# Reshaping a minibinder against a Clostridium beijerinckii 3D domain protein

The target is a 3D domain-containing protein from Clostridium beijerinckii, of which this sequence may be one domain.

Target sequence: MTKKKEAEEKEQEKSVTPEWKDFILTFYTSLDSENSSAGPVTCQNKPLTPGGVANNVIPLNTQIYLDGYGQVTVNDKGSDKYFGVDNRLDVFVQREPGEDDHDYFRRVNSYGVQRVRGYIVK

Its site combines a strand bearing T26, F27 and Y28, an acidic patch around E34, D76 and D90, and a helix running from D101 to S110. A 69-residue minibinder meets it mainly through its second and third helices.

Starting binder: NREDVDEEEFRRAIRELAELAPELPDDDPDYLIYENFLIRLDRNGGRPDPIAMGYILELIERLEERRRR

Predicted structure:
């Protein structure tokens, strides 16, 4: 195995295809029980919206494509304990019309941790 | 001013869940649910919450049923 051949293959992949990596997804709601004392808002004090994710090290406003989920935008932060790494994303899930608090919490929490492939959109 | 869930009962339920769920394989759907739930608790500072309490009890019951089989 030669390092030169491996490096050339790596460079070609970057120039033609995105750099896929593994992401660990968790899911949160707009319920008071899941949000800070600031309420159901992002770290920039904006409304929680579908397509938003929390991560503490990926720059805010970075767009990420997640296989099976589509494109998301880093617009929030979570605890450093879980989100101080670059491969954990806390995904906001919007309440469905007419969904009460119990059904909302149950639905979203029952997704569980998901492991998906994705890439940072350039 | 809500006092729907006793703090000691809430913490006891969490401990009971924590004794049951780690017995599951890392890729078990119920373990993955438990893992997500731990992050929810961290996000709210572990405050007693009736919605979370109800969910914990449902999950405990399901895990205990699986254990008995």
């Amino acid at each position: 195995m030669t390092k030169k051949k491996e490096a050339e293959e790596k460079e070609q992949e970057k120039s033609v295809t995105p750099e896929w990596k593994d992401f660990i997804l968790t899911f949160y709601t707009s319920l008071d029980s899941e949000n800070s004392s600031a309420g159901p808002v992002t770290c920039q004090n904006k409304p929680l919206t579908p397509g938003g994710v929390a991560n503490n090290v990926i720059p805010l406003n970075t767009q990420i494509y997640l296989d099976g989920y589509g494109q998301v935008t880093v617009n929030d932060k979570g605890s450093d304990k879980y989100f101080g790494v670059d491969n954990r994303l806390d995904v906001f899930v919007q309440r469905e019309p007419g969904e009460d608090d119990h059904d909302y919490f149950r639905r979203v929490n029952s997704y569980g941790v998901q492991r998906v492939r994705g890439y940072i959109v350039k | 001013n809500r006092e729907d869930v006793d703090e000691e009962e809430f913490r006891r339920a969490i401990r009971e869940l924590a004794e049951l769920a780690p017995e599951l394989p890392d890729d078990d759907p119920d373990y993955l649910i438990y893992e997500n739930f731990l992050i929810r608790l961290d996000r709210n500072g572990g405050r007693p919450d009736p919605i979370a309490m109800g969910y914990i009890l449902e999950l405990i019951e399901r895990l205990e049923e699986r254990r008995r089989r």

Every structure here, and every gain, loss or tie, is a computational estimate rather than a measurement. Each step mutates the working design, the best so far, which is replaced only when a variant beats it. Mutated positions always belong to the binder.

## Step 1

We change R to Q at position 40 and G to R at position 54. Binder R40 hydrogen-bonds to the target's F27 backbone and forms salt bridges with its E34 and D90; G54 has no steady contact.

The variant is predicted to outperform the starting design and becomes the working design. Q40 keeps the F27 bond and hydrogen-bonds to target D90, while R54 reaches target H102. That added contact may outweigh the lost salt bridges and the like charge of nearby target R106.

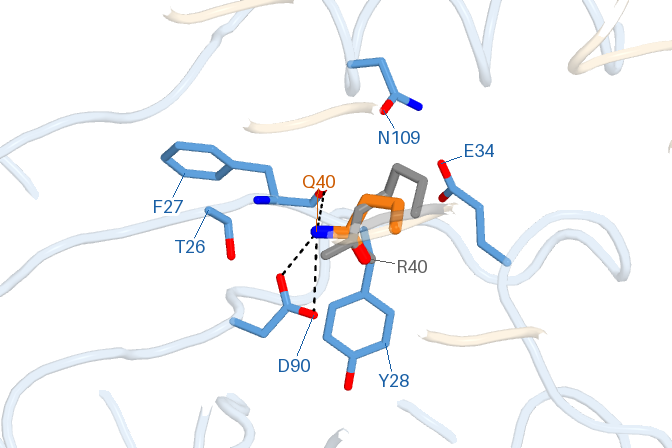
R to Q at position 40 near target F27, E34 and D90, with the old side chain gray, the new one orange and target residues blue. Dashes in these pictures mark polar contacts in a single prediction; the text counts only contacts that most of the models share.

## Step 2

Next come Q to R at position 40 and A to I at position 52. Binder Q40 bonds to target F27 and D90, and A52 only grazes target F105.

This variant is a stronger predicted binder, and both mutations carry forward. R40 restores its salt bridges, and I52 rests against target S33. Charge pairing and fuller packing may each contribute.

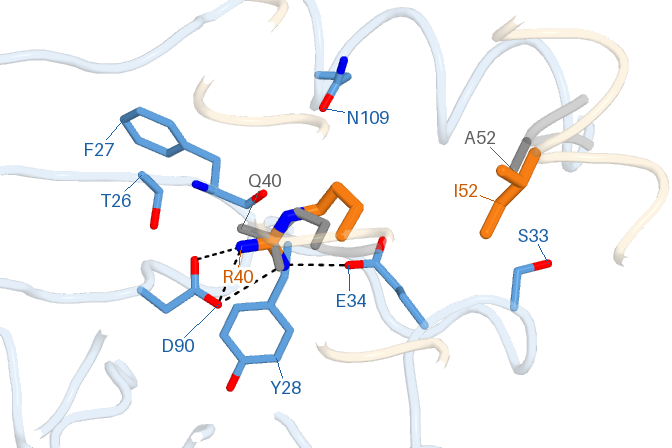
Q to R at position 40 and A to I at position 52, with target F27, S33, E34 and D90.

## Step 3

We try R to T at position 47 and E to Q at position 58. Binder R47 hydrogen-bonds to the backbone of target D32 and N35; E58 pairs with target R106.

The modelled complex binds about as tightly as before, so the working design stays. Both interactions vanish, suggesting that these peripheral contacts add little.

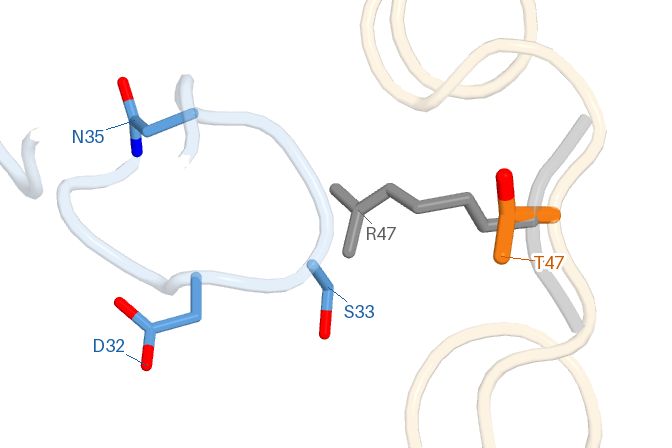
R to T at position 47, with target D32, S33 and N35.

## Step 4

This step combines R to Y at position 40, N to R at position 44 and E to Q at position 58. Binder R40 holds target F27, E34 and D90, N44 bonds to the target's S33 backbone, and E58 pairs with target R106.

Predicted affinity is sharply reduced. Y40 bonds to target S33 but gives up arginine's polar partners, and R44 makes only glancing contact. Since Q58 appeared in the previous tie, suspicion falls on the other mutations.

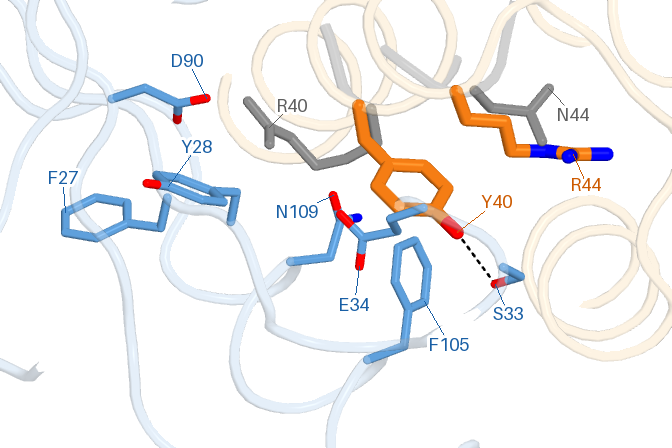
R to Y at position 40 and N to R at position 44, with target F27, S33, E34 and D90.

## Step 5

We change E to F at position 35, N to H at position 44 and R to F at position 47. Binder E35 lies against target V113, while N44 and R47 bond to the backbone of the target's D32–N35 loop.

Against the working design, this set is predicted to lose heavily. F35 adds contact with target Y82 and R88, H44 keeps its backbone bond, and F47 finds no steady partner. These contacts do not explain so large a drop.

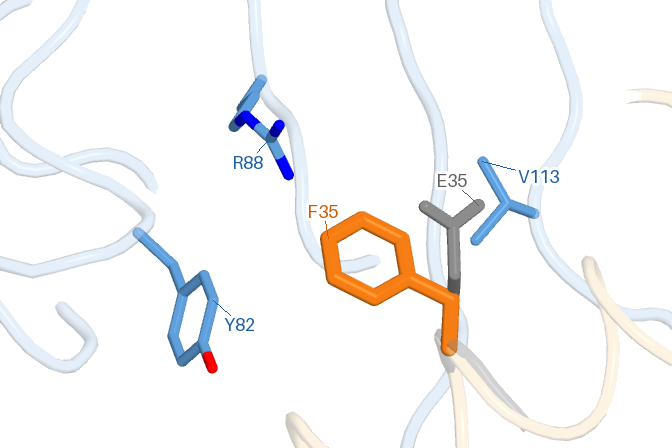
E to F at position 35, with target Y82, R88 and V113.

## Step 6

The mutations are R to D at position 43 and Y to I at position 55. Binder R43 contacts target Y28, E34 and N35; Y55 lies along target F105, R106 and N109.

The pair is predicted to be detrimental to binding. D43 puts negative charge near target D90, and I55 loses target N109. Repulsion and the missing ring are both plausible causes.

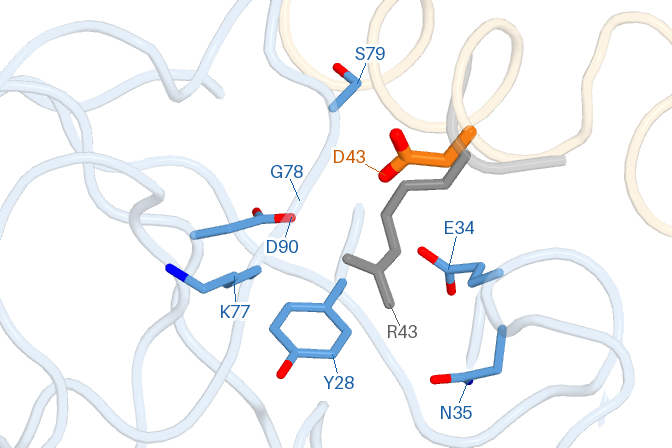
R to D at position 43, with target Y28, E34, N35 and D90.

## Step 7

We test N to D at position 36 and R to D at position 54. Binder N36 hydrogen-bonds to the target's F27 backbone and N109; R54 rests on target H102.

The variant is predicted to underperform the working design badly. D36 loses those bonds, D54 scarcely reaches H102, and binder L32 loses its backbone bond to target V113. Aspartate lacks asparagine's side-chain hydrogen-bond donor, which may unsettle this region.

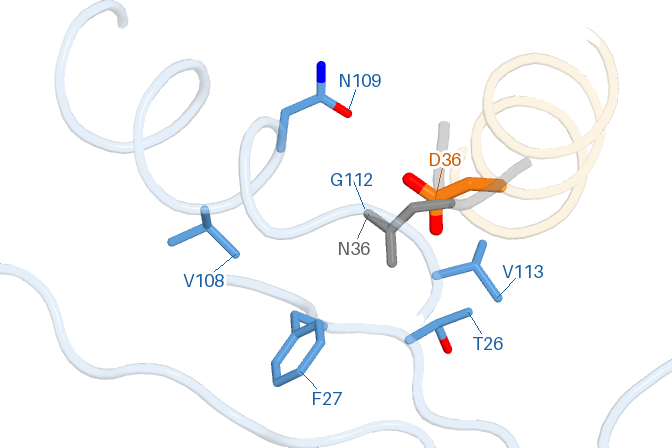
N to D at position 36, with target T26, F27, N109 and V113.

## Step 8

Here we make L to V at position 32, F to H at position 37 and R to E at position 54. Binder L32 bonds backbone to backbone with target V113, F37 sits against target F105 and N109, and R54 touches target H102.

The result is a much weaker predicted binder. E54 hydrogen-bonds to H102, but V32 loses the backbone bond and H37 leaves F105. Binder N36 also releases target F27, suggesting that the second helix sits less snugly.

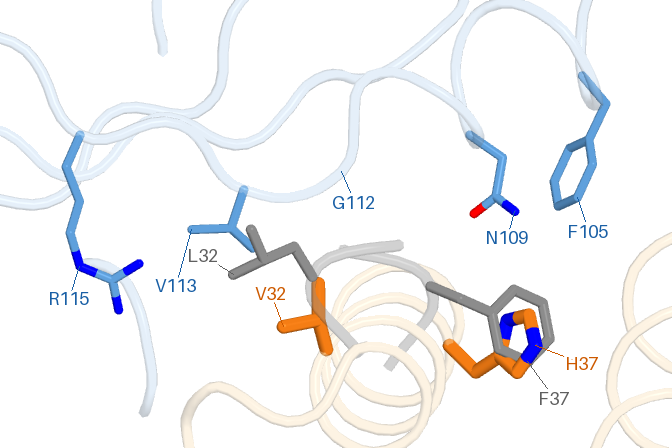
L to V at position 32 and F to H at position 37, with target F105, N109 and V113.

## Step 9

We change L to R at position 38 and R to K at position 40. Binder L38 brushes target Y82, and R40 bridges target E34 and D90.

The modelled complex binds less tightly than the working design. R38 remains marginal. K40 keeps target F27 and E34 but misses D90, perhaps because lysine's single amino group cannot span partners as arginine's broad tip does.

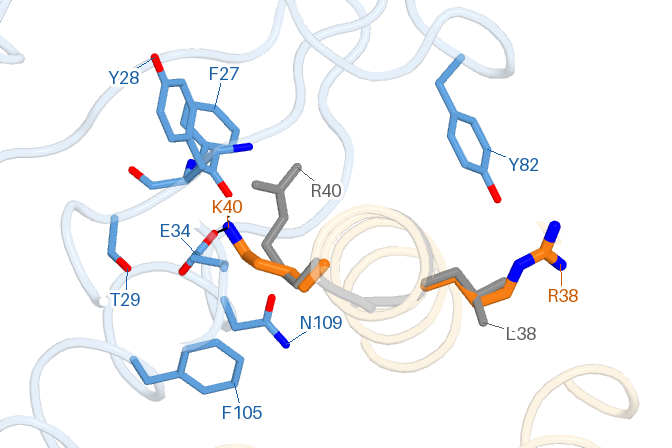
R to K at position 40 and L to R at position 38, with target F27, E34 and Y82.

## Step 10

Next are N to V at position 36, D to N at position 42 and I to L at position 51. Binder N36 bonds to target F27 and N109, D42 bonds to target S79, and I51 nestles against target D101, H102 and F105.

Computed affinity falls steeply. L51 packs much as before, but V36 and N42 lose their predecessors' hydrogen bonds. The target's V113 backbone bond disappears as in step 7, again pointing toward position 36.

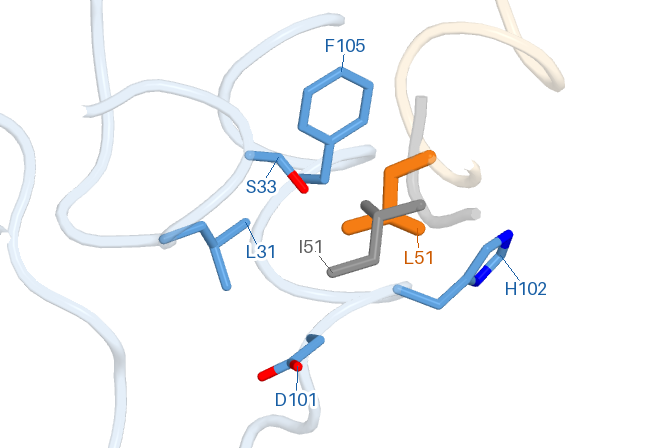
I to L at position 51, with target S33, D101, H102 and F105.

## Step 11

We try L to F at position 38 and R to F at position 40. Binder L38 hardly meets target Y82, whereas R40 bonds to target F27, E34 and D90.

The pair is expected to lose on binding by a wide margin. F38 has no steady contact, and F40 lies against target S33, E34 and F105. A nonpolar ring probably leaves the acidic patch unsatisfied.

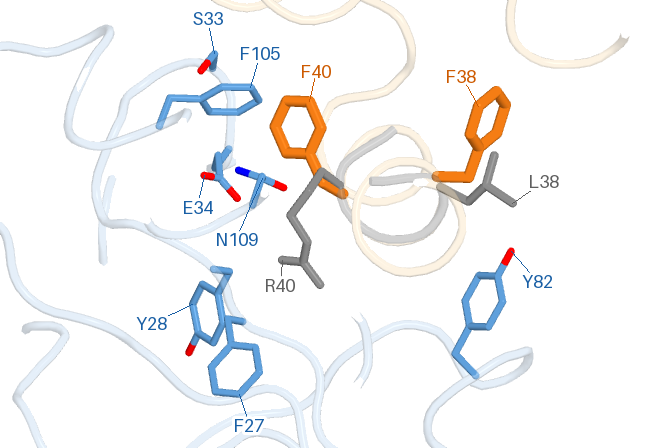
R to F at position 40 and L to F at position 38, with target E34, Y82 and F105.

## Step 12

This step makes E to M at position 35, R to E at position 40 and R to K at position 54. Binder E35 touches target V113, R40 pairs with target E34 and D90, and R54 meets target H102.

Together they are predicted to harm binding. M35 only skims V113, and K54 behaves like arginine. E40 bonds to target T26 but places like charge beside E34 and D90, the likeliest cost.

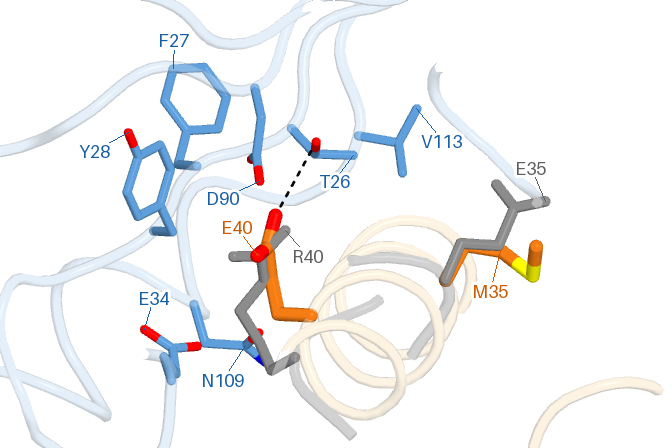
R to E at position 40 and E to M at position 35, with target T26, E34, D90 and V113.

## Step 13

We test N to Y at position 36 and N to T at position 44. Binder N36 links target F27 and N109; N44 bonds to the target's S33 backbone.

The variant is predicted to fall far short of the working design. Y36 bonds to target E34 instead, T44 merely touches it, and binder L32, I33 and F37 lose contacts. Tyrosine may be too large for asparagine's niche.

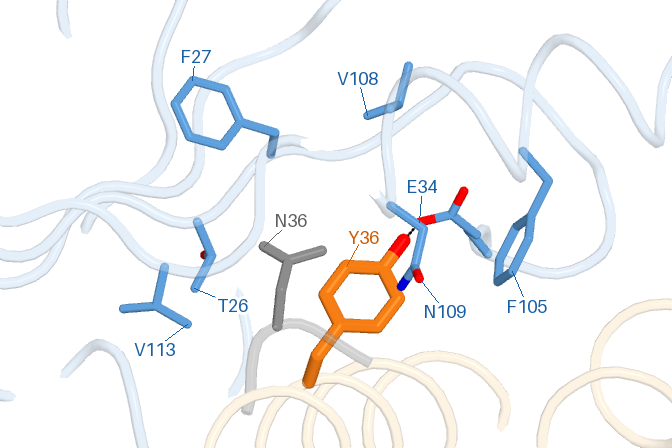
N to Y at position 36, with target F27, E34, F105 and N109.

## Step 14

The mutations are E to A at position 35 and P to M at position 50. Binder E35 rests on target V113, and P50 grazes target H102.

This variant is a roughly equivalent binder in the model, so the working design stands. Both new side chains make only faint contact, suggesting that neither position bears much load.

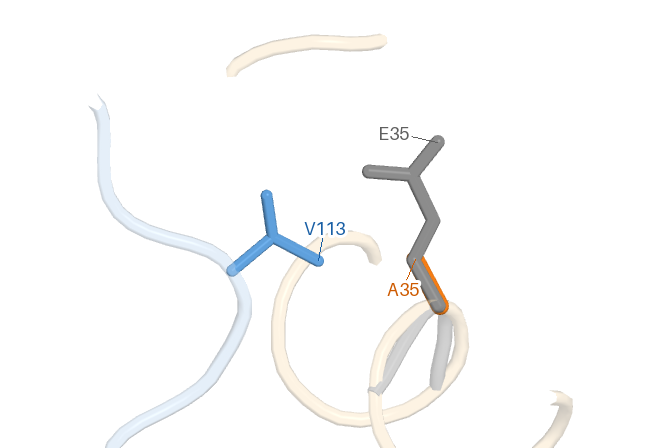
E to A at position 35, with target V113.

## Step 15

We change F to L at position 37 and R to L at position 40. Binder F37 contacts target F105 and N109; R40 bonds to target F27, E34 and D90.

The complex is predicted to bind less tightly than the working design. L37 hardly reaches its partners, and L40 offers packing without polar bonds. Either loss could account for the decline.

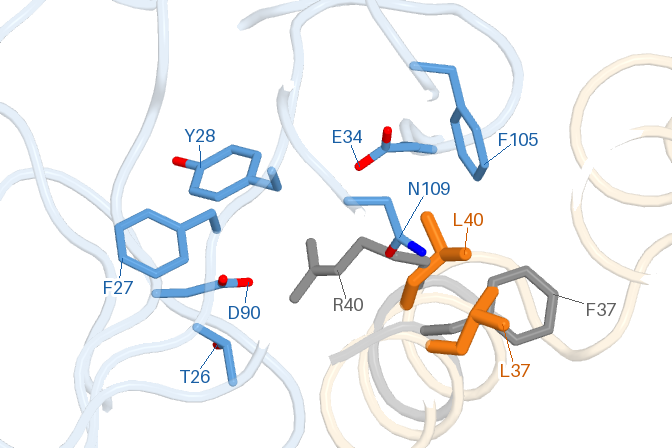
R to L at position 40 and F to L at position 37, with target F27, E34, D90 and F105.

## Step 16

Now come F to Y at position 37 and I to L at position 52. Binder F37 lies against target F105 and N109, and I52 against target S33.

Predicted affinity is greatly reduced. Both new residues touch target F105, yet Y37 loses N109 and binder L32, I33 and N36 shed contacts. The added hydroxyl may nudge the helix aside, though leucine's role cannot be separated.

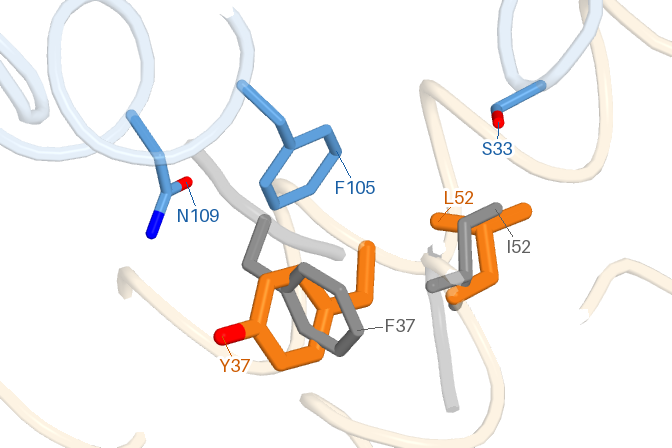
F to Y at position 37 and I to L at position 52, with target S33, F105 and N109.

## Step 17

We try D to P at position 49 and E to K at position 58. Binder D49 hydrogen-bonds to target S33, and E58 pairs with target R106.

Against the working design, this pair loses heavily in predicted binding. The complex cannot be modelled with confidence, so any reason is tentative: proline may distort the binder's loop, and lysine may repel R106.

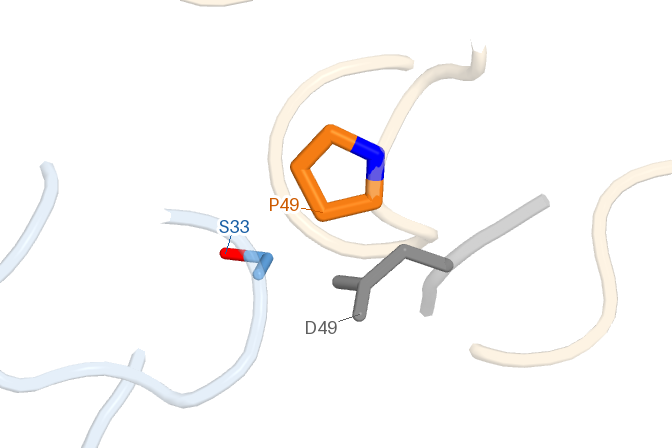
D to P at position 49, with target S33.

## Step 18

This step combines F to W at position 37, R to V at position 40 and R to I at position 47. Binder F37 meets target F105, R40 holds target F27 and the acidic patch, and R47 bonds to the target's loop backbone.

The set is predicted to be strongly detrimental. W37 and I47 have no steady contact, and V40 only packs against target E34 and F105. The losses at positions 37 and 40 probably matter most, given the tie in step 3.

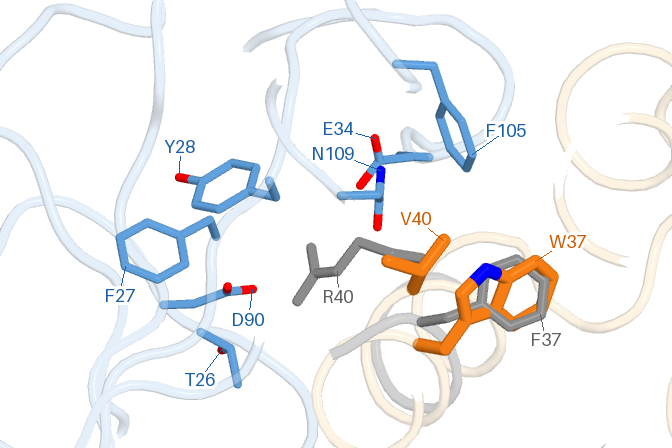
R to V at position 40 and F to W at position 37, with target F27, E34, D90 and F105.

## Step 19

We make I to V at position 39, N to A at position 44 and Y to F at position 55. Binder I39 sits against target T26, Y82 and F83, N44 bonds to the target's S33 backbone, and Y55 lines the target helix, bonding to N109.

The variant is predicted to outperform the working design and replaces it. V39 and F55 retain their packing, while the hydrogen bonds at positions 44 and 55 go. Binder L32, I33 and R40 gain contact with target G112, N109 and F27, respectively, so the smaller side chains may allow closer seating.

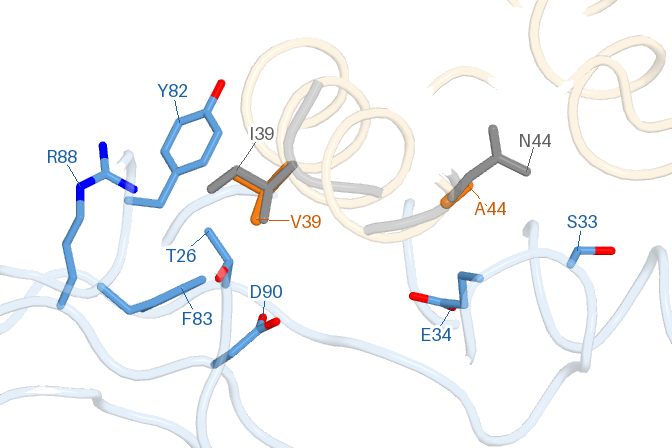
I to V at position 39 and N to A at position 44, with target T26, S33, Y82 and F83.

## What this target wants

The best design, from step 19, carries V39, A44, I52, R54 and F55. It is predicted to bind far better than the start, with a confidently modelled interface.

Final binder: NREDVDEEEFRRAIRELAELAPELPDDDPDYLIYENFLVRLDRAGGRPDPIIMRFILELIERLEERRRR

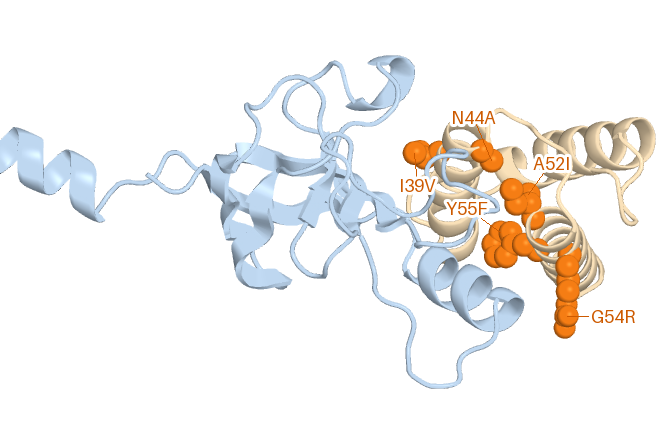
The final complex, with the target pale blue, the binder pale orange and side chains that differ from the start as orange spheres.

Because mutations came in groups, individual roles remain inferences. The predictions favor a polar core on the binder's second helix: asparagine at position 36 for target F27 and N109, and arginines at positions 40 and 43 for the acidic patch. At position 40, reaching both the target's F27 backbone and D90 seems to matter, which glutamine also manages.

Around that core they favor fitted nonpolar residues: L32 by target V113, V39 by target Y82 and F83, and F37, I51, I52 and F55 around target F105. Binder R54 adds contact with target H102, and a small residue suits position 44. Positions 35, 47, 50 and 58 tolerate some substitutions.

The predictions disfavor acidic residues at positions 40 and 43, aromatic or aliphatic residues at position 40, and replacing N36 or F37, even with close relatives. They also caution against pairing proline at position 49 with lysine at position 58.